# Shaping a minibinder against an alpha-L-rhamnosidase C-terminal domain protein

The starting design is a helical minibinder of 63 residues. It lies across the strands of its target, an alpha-L-rhamnosidase C-terminal domain-containing protein from Actinomycetes.

Target sequence: MLEGVLGVTVTGAGGSTVRIAPADAGLDHAVGTQWTERGQVGVDWTRTPHWVNTMVDVPVNVTATIALSVVPGSDYHLAGADVWYLGVQDGRALSRVGSGRSTSMAHQQH

Starting design: SFRRYLLRAFREFARRQARVLPELAAYAEGESDDELGRNYSRFVRRHSASLVRRFVREVMARV

In silico complex, binder last:
Amino acid sequence: MLEGVLGVTVTGAGGSTVRIAPADAGLDHAVGTQWTERGQVGVDWTRTPHWVNTMVDVPVNVTATIALSVVPGSDYHLAGADVWYLGVQDGRALSRVGSGRSTSMAHQQH
Amino acid sequence: SFRRYLLRAFREFARRQARVLPELAAYAEGESDDELGRNYSRFVRRHSASLVRRFVREVMARV
């Protein structure tokens, strides 16, 4: 249940990698944690008409890929440790982040 | 650019918060976008979720 809303999926063996793709099912905000073999993944996701923010807490020895639905032409910024922006694919801004807290911010221009 | 706008907003936030939390003053001392980018990443990593969320909410209230 919460996994679908937060959009956390374990993708690697033993919980080594996860994908974080918050659901686009009409919600403007979702906060929670998802247990994995390597610890809890925390997600705090918020959307307004002009902004999408996802704050994540990634356990040690885990790498996360964040996929945020964005309006074409949106600007994007990552902050945190070991962050890599991967570009836009199929309307989603993709990022790779390492262990620790990171925030992903998109500004949706209209 | 969006990066510059966001980092300048963060710098102003850090200056204001430093009046209550003096340790935040250091985050406002960077001059280049790269320095401010490193400061912002350090802020996200090292401070409470609630304080980071306050900055995020402040930015998200803008158009």

The binder's first helix sits by the target's H77, its third by G80 and R101, and its fourth along W51, N53 and M105. All structures and binding changes here come from a computer model's assessment of each interface, and none is measured.

## H to E at position 47, V to I at position 56

The binder's loop residue H47 makes a backbone hydrogen bond to target R101, and its V56 meets target N53 and M105. What happens with E and I in their places?

Predicted affinity rises, and this variant becomes the running best. Both positions keep their partners, so the contacts do not reveal which substitution helps.

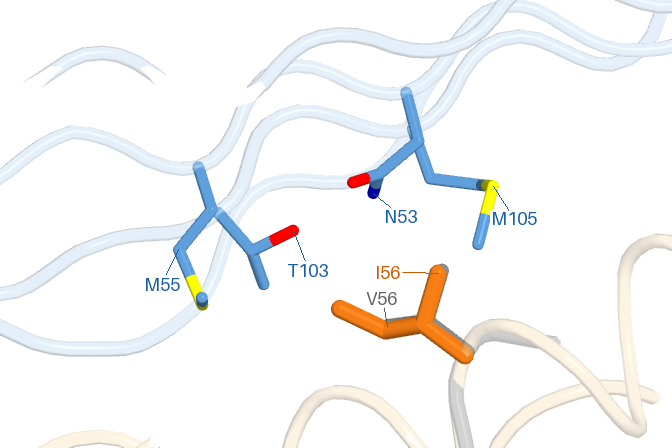
V to I at position 56, with the old side chain gray, the new one orange, and target N53, M55, T103 and M105 blue. Here and below, any dashes link polar atoms that lie close in one sampled model; the discussion ignores those that don't recur across predictions.

## F to E at position 2, R to W at position 45

Can E replace the binder's F2, which touches target W51, D75, Y76, H77 and H107, while W replaces its R45, beside target G80 and A81?

The variant is a far poorer predicted binder, and the model cannot place it reliably. Putting a charge among the target's rings may be costly, though the bulky W could also contribute.

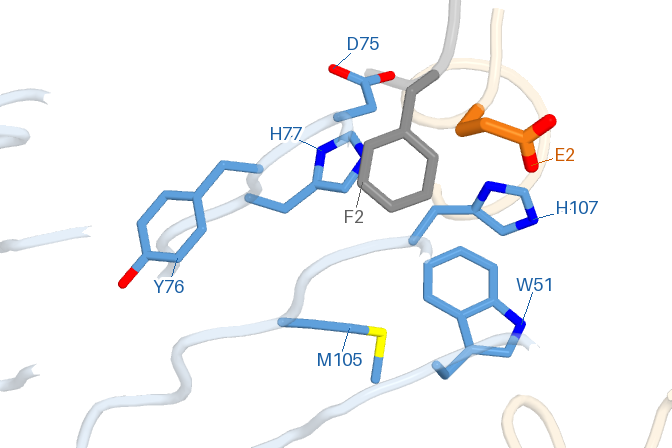
F to E at position 2, with target W51, D75, Y76, H77 and H107.

## V to E at position 44

The binder's V44 rests against target G80, R101, S102 and T103. With an arginine so close, does E suit this third-helix site?

Predicted affinity falls sharply, and no dependable arrangement emerges. The site probably needs a compact nonpolar group more than a partner for the arginine.

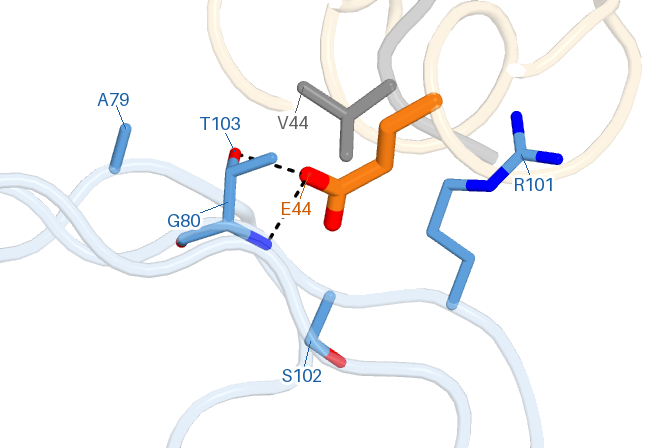
V to E at position 44, near target G80, R101, S102 and T103.

## Y to H at position 40, S to G at position 41

The binder's Y40 covers target H77 and A79, and its S41 hydrogen bonds to the backbone of target G80. How do the smaller H and G fare?

This is expected to be a much weaker binder. H40 hydrogen bonds to target H77, but G41 only grazes G80, and contacts vanish elsewhere. Lost packing, the missing serine bond or a looser helix could each be responsible.

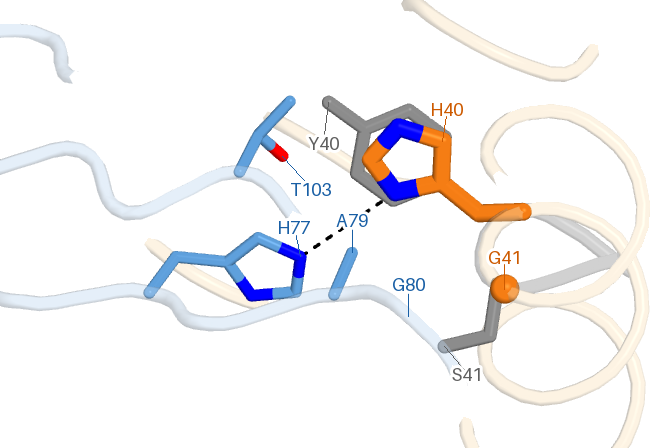
Y to H at position 40 and S to G at position 41, with target H77, A79 and G80.

## V to L at position 59

On the fourth helix, the binder's V59 touches target W51 and M105. What does the longer L do?

Predicted affinity is about unchanged, and the running best stays. L59 keeps target W51 but loses M105, while the binder's M60 gains a backbone hydrogen bond to W51, perhaps an even trade.

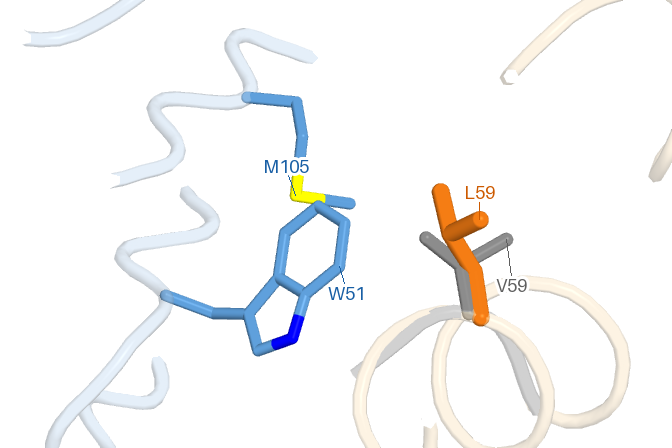
V to L at position 59, beside target W51 and M105.

## V to Y at position 52, I to Y at position 56

The binder's V52 meets target M55, and its I56 meets target N53 and M105. What if both become Y?

The variant is a poorer predicted binder. Y52 hydrogen bonds to target N53 and T103, and Y56 to D44 and T46, while the binder's M60 loses target M105. The new bonds may not repay the cost of fitting two rings and stripping water from their hydroxyls.

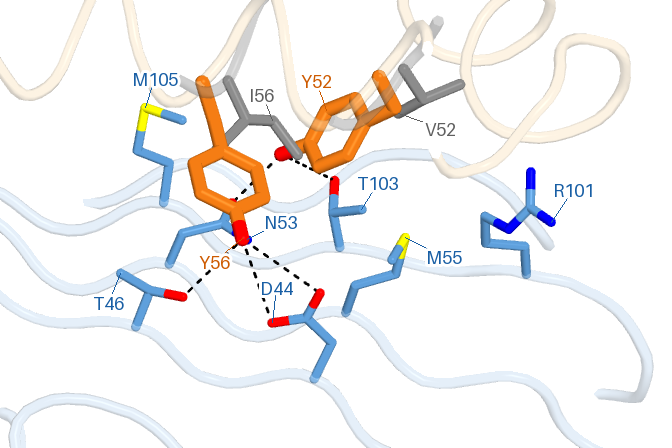
V to Y at position 52 and I to Y at position 56, with target D44, T46, N53 and T103.

## F to H at position 2, L to F at position 7

Suppose the binder's F2, among target W51, Y76 and their neighbors, becomes H, and its L7, scarcely reaching target H77, becomes F. What follows?

Predicted affinity falls. F7 now leans on target H77, and H2 hydrogen bonds to target D75 and H107 but gives up W51, Y76 and H77. Polar bonds seem a poor exchange for broad aromatic contact.

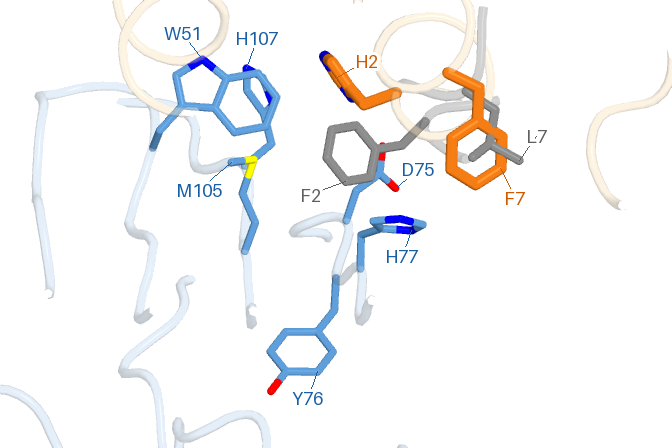
F to H at position 2 and L to F at position 7, with target W51, D75, H77 and H107.

## R to N at position 45, I to L at position 56

The binder's R45 hydrogen bonds to the backbone of target G80, while its I56 lies on target N53 and M105. Do N and L make a difference?

They give a poorer predicted binder. N45 bonds to the backbone of target R101 instead, and both it and the binder's V44 leave G80. L56 keeps the same partners, so the cause could be its shape or the loss at the target's loop.

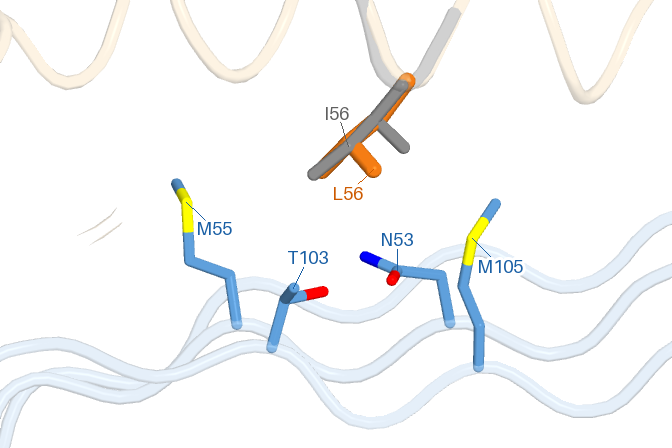
I to L at position 56, near target N53 and M105.

## V to M at position 44, V to A at position 63

What if the binder's V44, against the target strand from R101 to T103, grows to M, while its terminal V63, on target H50, shrinks to A?

A much weaker binder is expected, with no trustworthy placement. Length at position 44 may be a problem even without charge, although the terminal substitution clouds that reading.

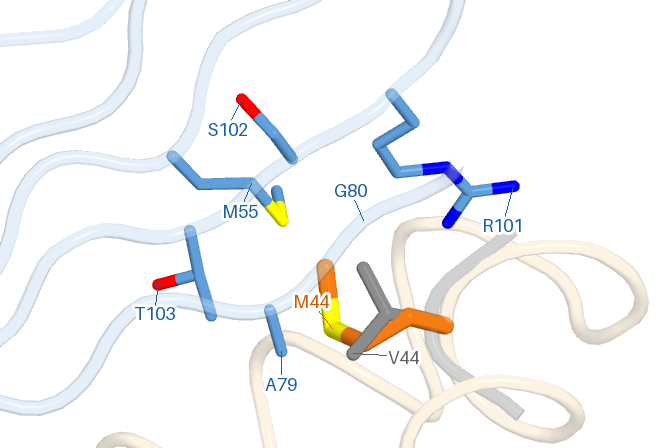
V to M at position 44, with target G80, R101, S102 and T103.

## M to I at position 60

The binder's M60 spans target T46, W51, N53 and M105. How does I, also nonpolar, compare?

Predicted affinity falls. I60 reaches only target W51, and the binder's R62 loses its backbone hydrogen bond to that residue. Methionine's long, flexible chain apparently fits where a branched one does not.

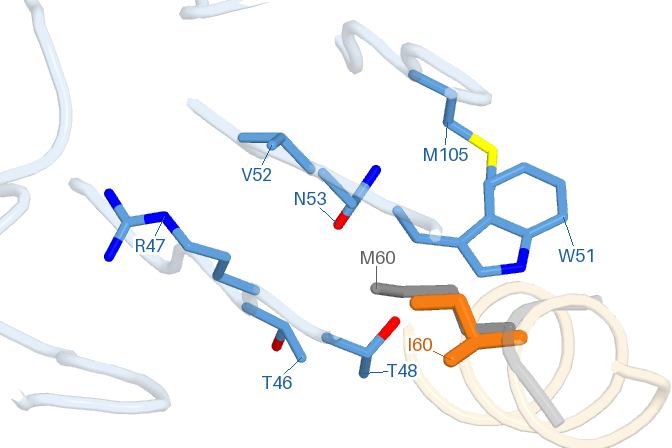
M to I at position 60, among target T46, W51, N53 and M105.

## V to Q at position 44, R to W at position 62

The binder's V44 adjoins target R101 to T103, and its R62 makes a backbone hydrogen bond to target W51. What comes of Q and W here?

The result is a far poorer predicted binder whose position on the target is uncertain. Three longer side chains at position 44 have now gone this way, suggesting limited room, though only E is tested alone.

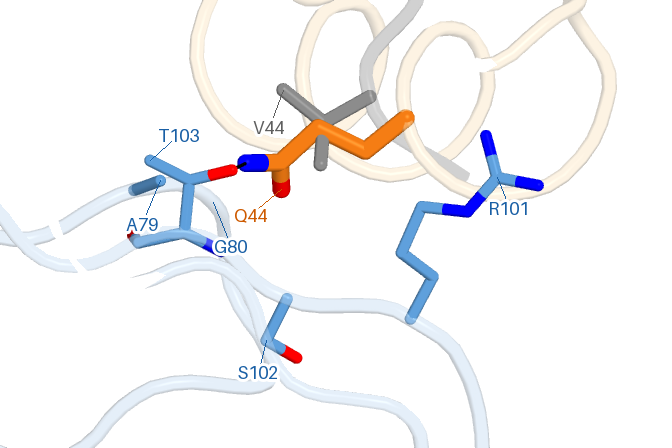
V to Q at position 44, beside target R101, S102 and T103.

## M to Y at position 60, R to F at position 62

The binder's M60 and R62 both engage target W51. Would the rings of Y and F suit that tryptophan?

Predicted affinity falls steeply. Y60 touches target T48 and W51 but leaves T46, N53 and M105, and F62 finds no lasting partner. The binder's distant F2 also loses target Y76 and H77, suggesting that the whole design shifts.

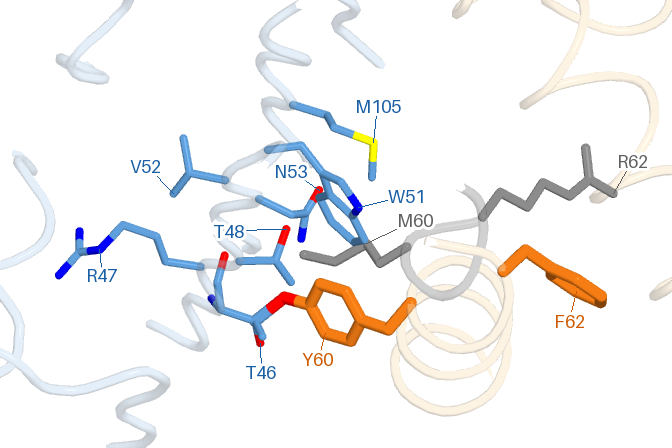
M to Y at position 60 and R to F at position 62, with target T46, T48, W51 and N53.

## R to Q at position 45

The binder's R45 lies against target G80 and A81, hydrogen bonding to the G80 backbone. What does neutral Q do there?

This variant is a better predicted binder and becomes the running best. Q45 touches both loop residues, though the hydrogen bond is absent from this model. No gained contact explains the result; a shorter, uncharged chain may simply settle more easily.

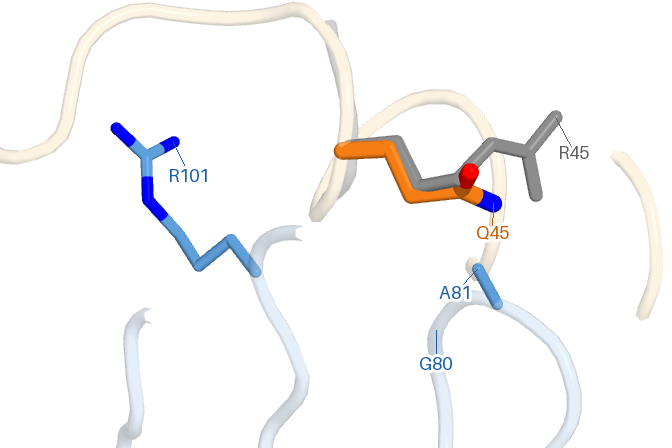
R to Q at position 45, near target G80, A81 and R101.

## I to T at position 56

Does it matter if the binder's I56, on target N53 and M105, becomes the smaller, polar T?

Predicted affinity holds roughly level, and the running best keeps I. T56 meets the same residues. Like V and I, it branches next to the backbone, so shape may count for more than polarity here.

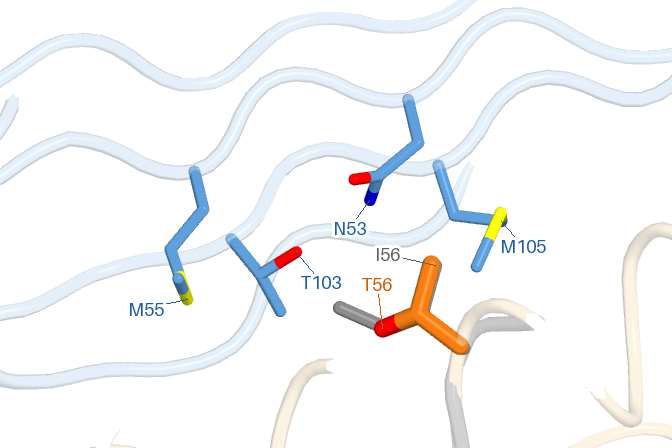
I to T at position 56, with target N53 and M105.

## R to K at position 53, M to L at position 60

The binder's R53 forms a salt bridge with target D44, and its M60 reaches target residues including T46, W51 and N53. How do the chemically similar K and L perform?

The variant is expected to be a weaker binder. K53 preserves the bridge, but L60 loses target N53 while gaining M105, and the binder's R62 loses its bond to W51. The resemblance to I at position 60 points tentatively to that site.

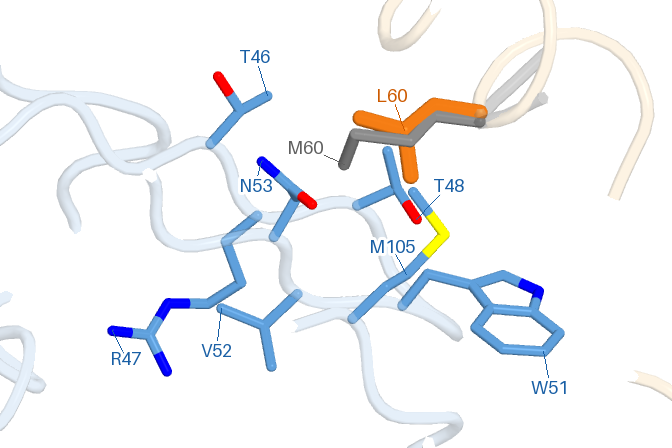
M to L at position 60, among target T46, W51, N53 and M105.

## L to K at position 6, V to M at position 44

What happens when K replaces the binder's L6, on target H77, and M replaces its V44, on target R101 to T103?

Predicted affinity falls a long way, and the model finds no convincing complex. Crowding at position 44 is again plausible, but the new charge may share the blame.

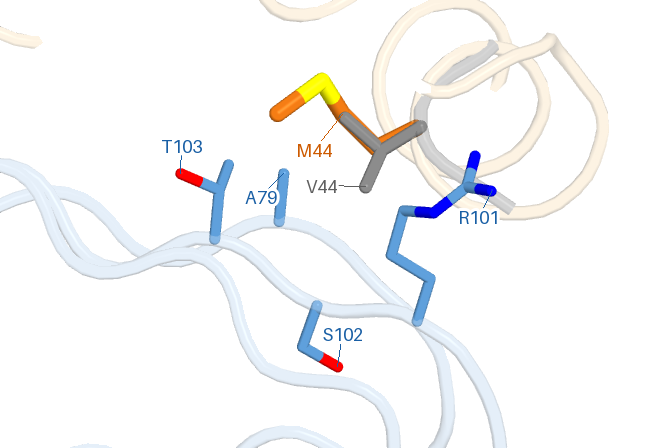
V to M at position 44, with the variant overlaid on the earlier design's pose beside target R101, S102 and T103.

## F to K at position 2, A to Q at position 49

The binder's F2 nestles among target rings, while its A49 only brushes target M55 and R101. What do the long side chains of K and Q bring?

They make a far poorer predicted binder. Q49 remains peripheral, and K2 retains target D75 and H107 but loses W51, Y76 and H77. The missing phenyl ring is the likelier cause.

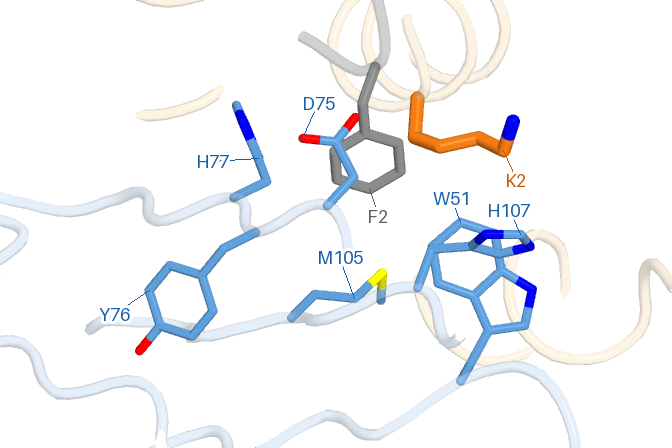
F to K at position 2, with target W51, D75, Y76, H77 and H107.

## Y to F at position 40, V to M at position 59

The binder's Y40 sits on target H77 and A79, and its V59 on target W51 and M105. What if F removes the hydroxyl and M adds reach?

A stronger binder is expected, and both substitutions enter the running best. Each keeps its partners, and M59 adds a backbone hydrogen bond to target W51. That bond, or having no hydroxyl to bury, could account for the gain.

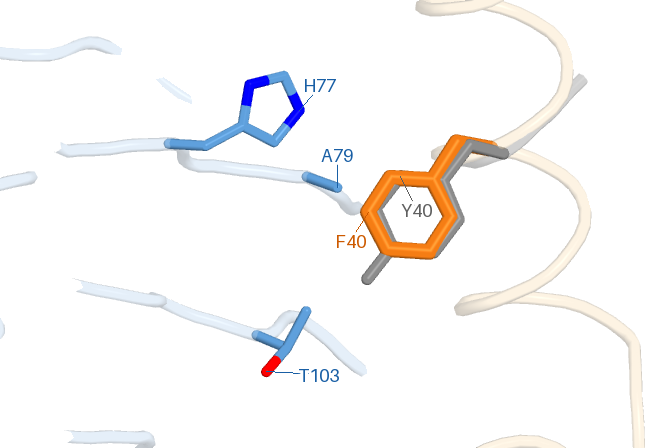
Y to F at position 40, beside target H77, A79 and T103.

## I to W at position 56, M to L at position 59

The binder's I56 now touches only target N53, while its M59 engages target W51 and M105. How do W and L change things?

Predicted affinity falls. W56 spreads over target D44, T46, N53, T54, M55 and M105 and hydrogen bonds to T103, but L59 loses M105 and the bond to W51. The binder's Q45, R53 and M60 also shed contacts, so the large ring may gain ground at their expense.

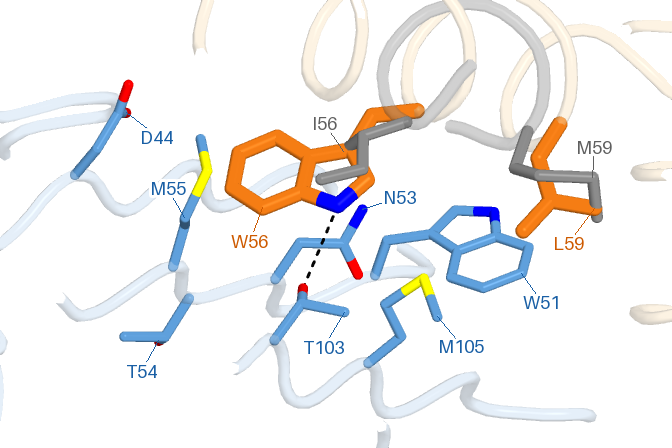
I to W at position 56 and M to L at position 59, with target W51, N53, T103 and M105.

## What this target wants from a binder

The best design overall is a far better predicted binder than the start. It carries Y to F at position 40, R to Q at position 45, H to E at position 47, V to I at position 56 and V to M at position 59.

Final design: SFRRYLLRAFREFARRQARVLPELAAYAEGESDDELGRNFSRFVQRESASLVRRFIREMMARV

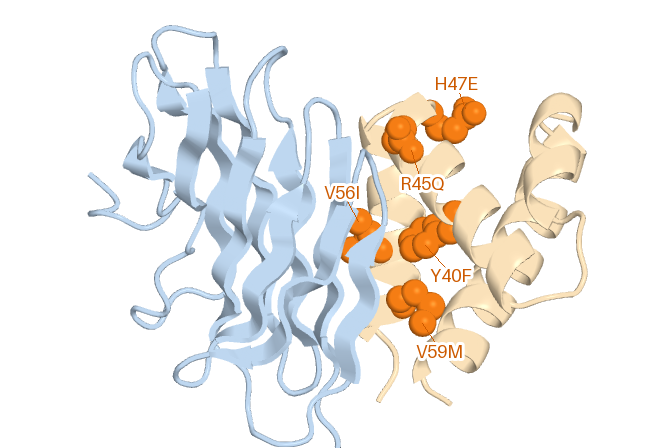
The final complex, with the target pale blue, the binder pale orange, and side chains that differ from the start as orange spheres.

The predictions favor three nonpolar anchors on the binder: a phenyl ring at position 2 among target W51, Y76 and H107, a compact V at position 44 against target R101 to T103, and a flexible M at position 60 reaching target T46, W51 and N53.

Around these, they favor a modest side chain branched near the backbone at position 56, and F40 with M59, a pair whose gain is seen only together. At the target's G80 loop they favor the binder's neutral, polar S41 and Q45, both hydrogen bonded to its backbone in the final model.

They argue against polar or charged residues at position 2, longer chains at 44, branches or rings at 60, and large rings at 52 and 56, though much of this evidence comes from paired substitutions. Extra contacts alone do not ensure higher predicted affinity, which appears to depend more on each side chain fitting without displacing its neighbors.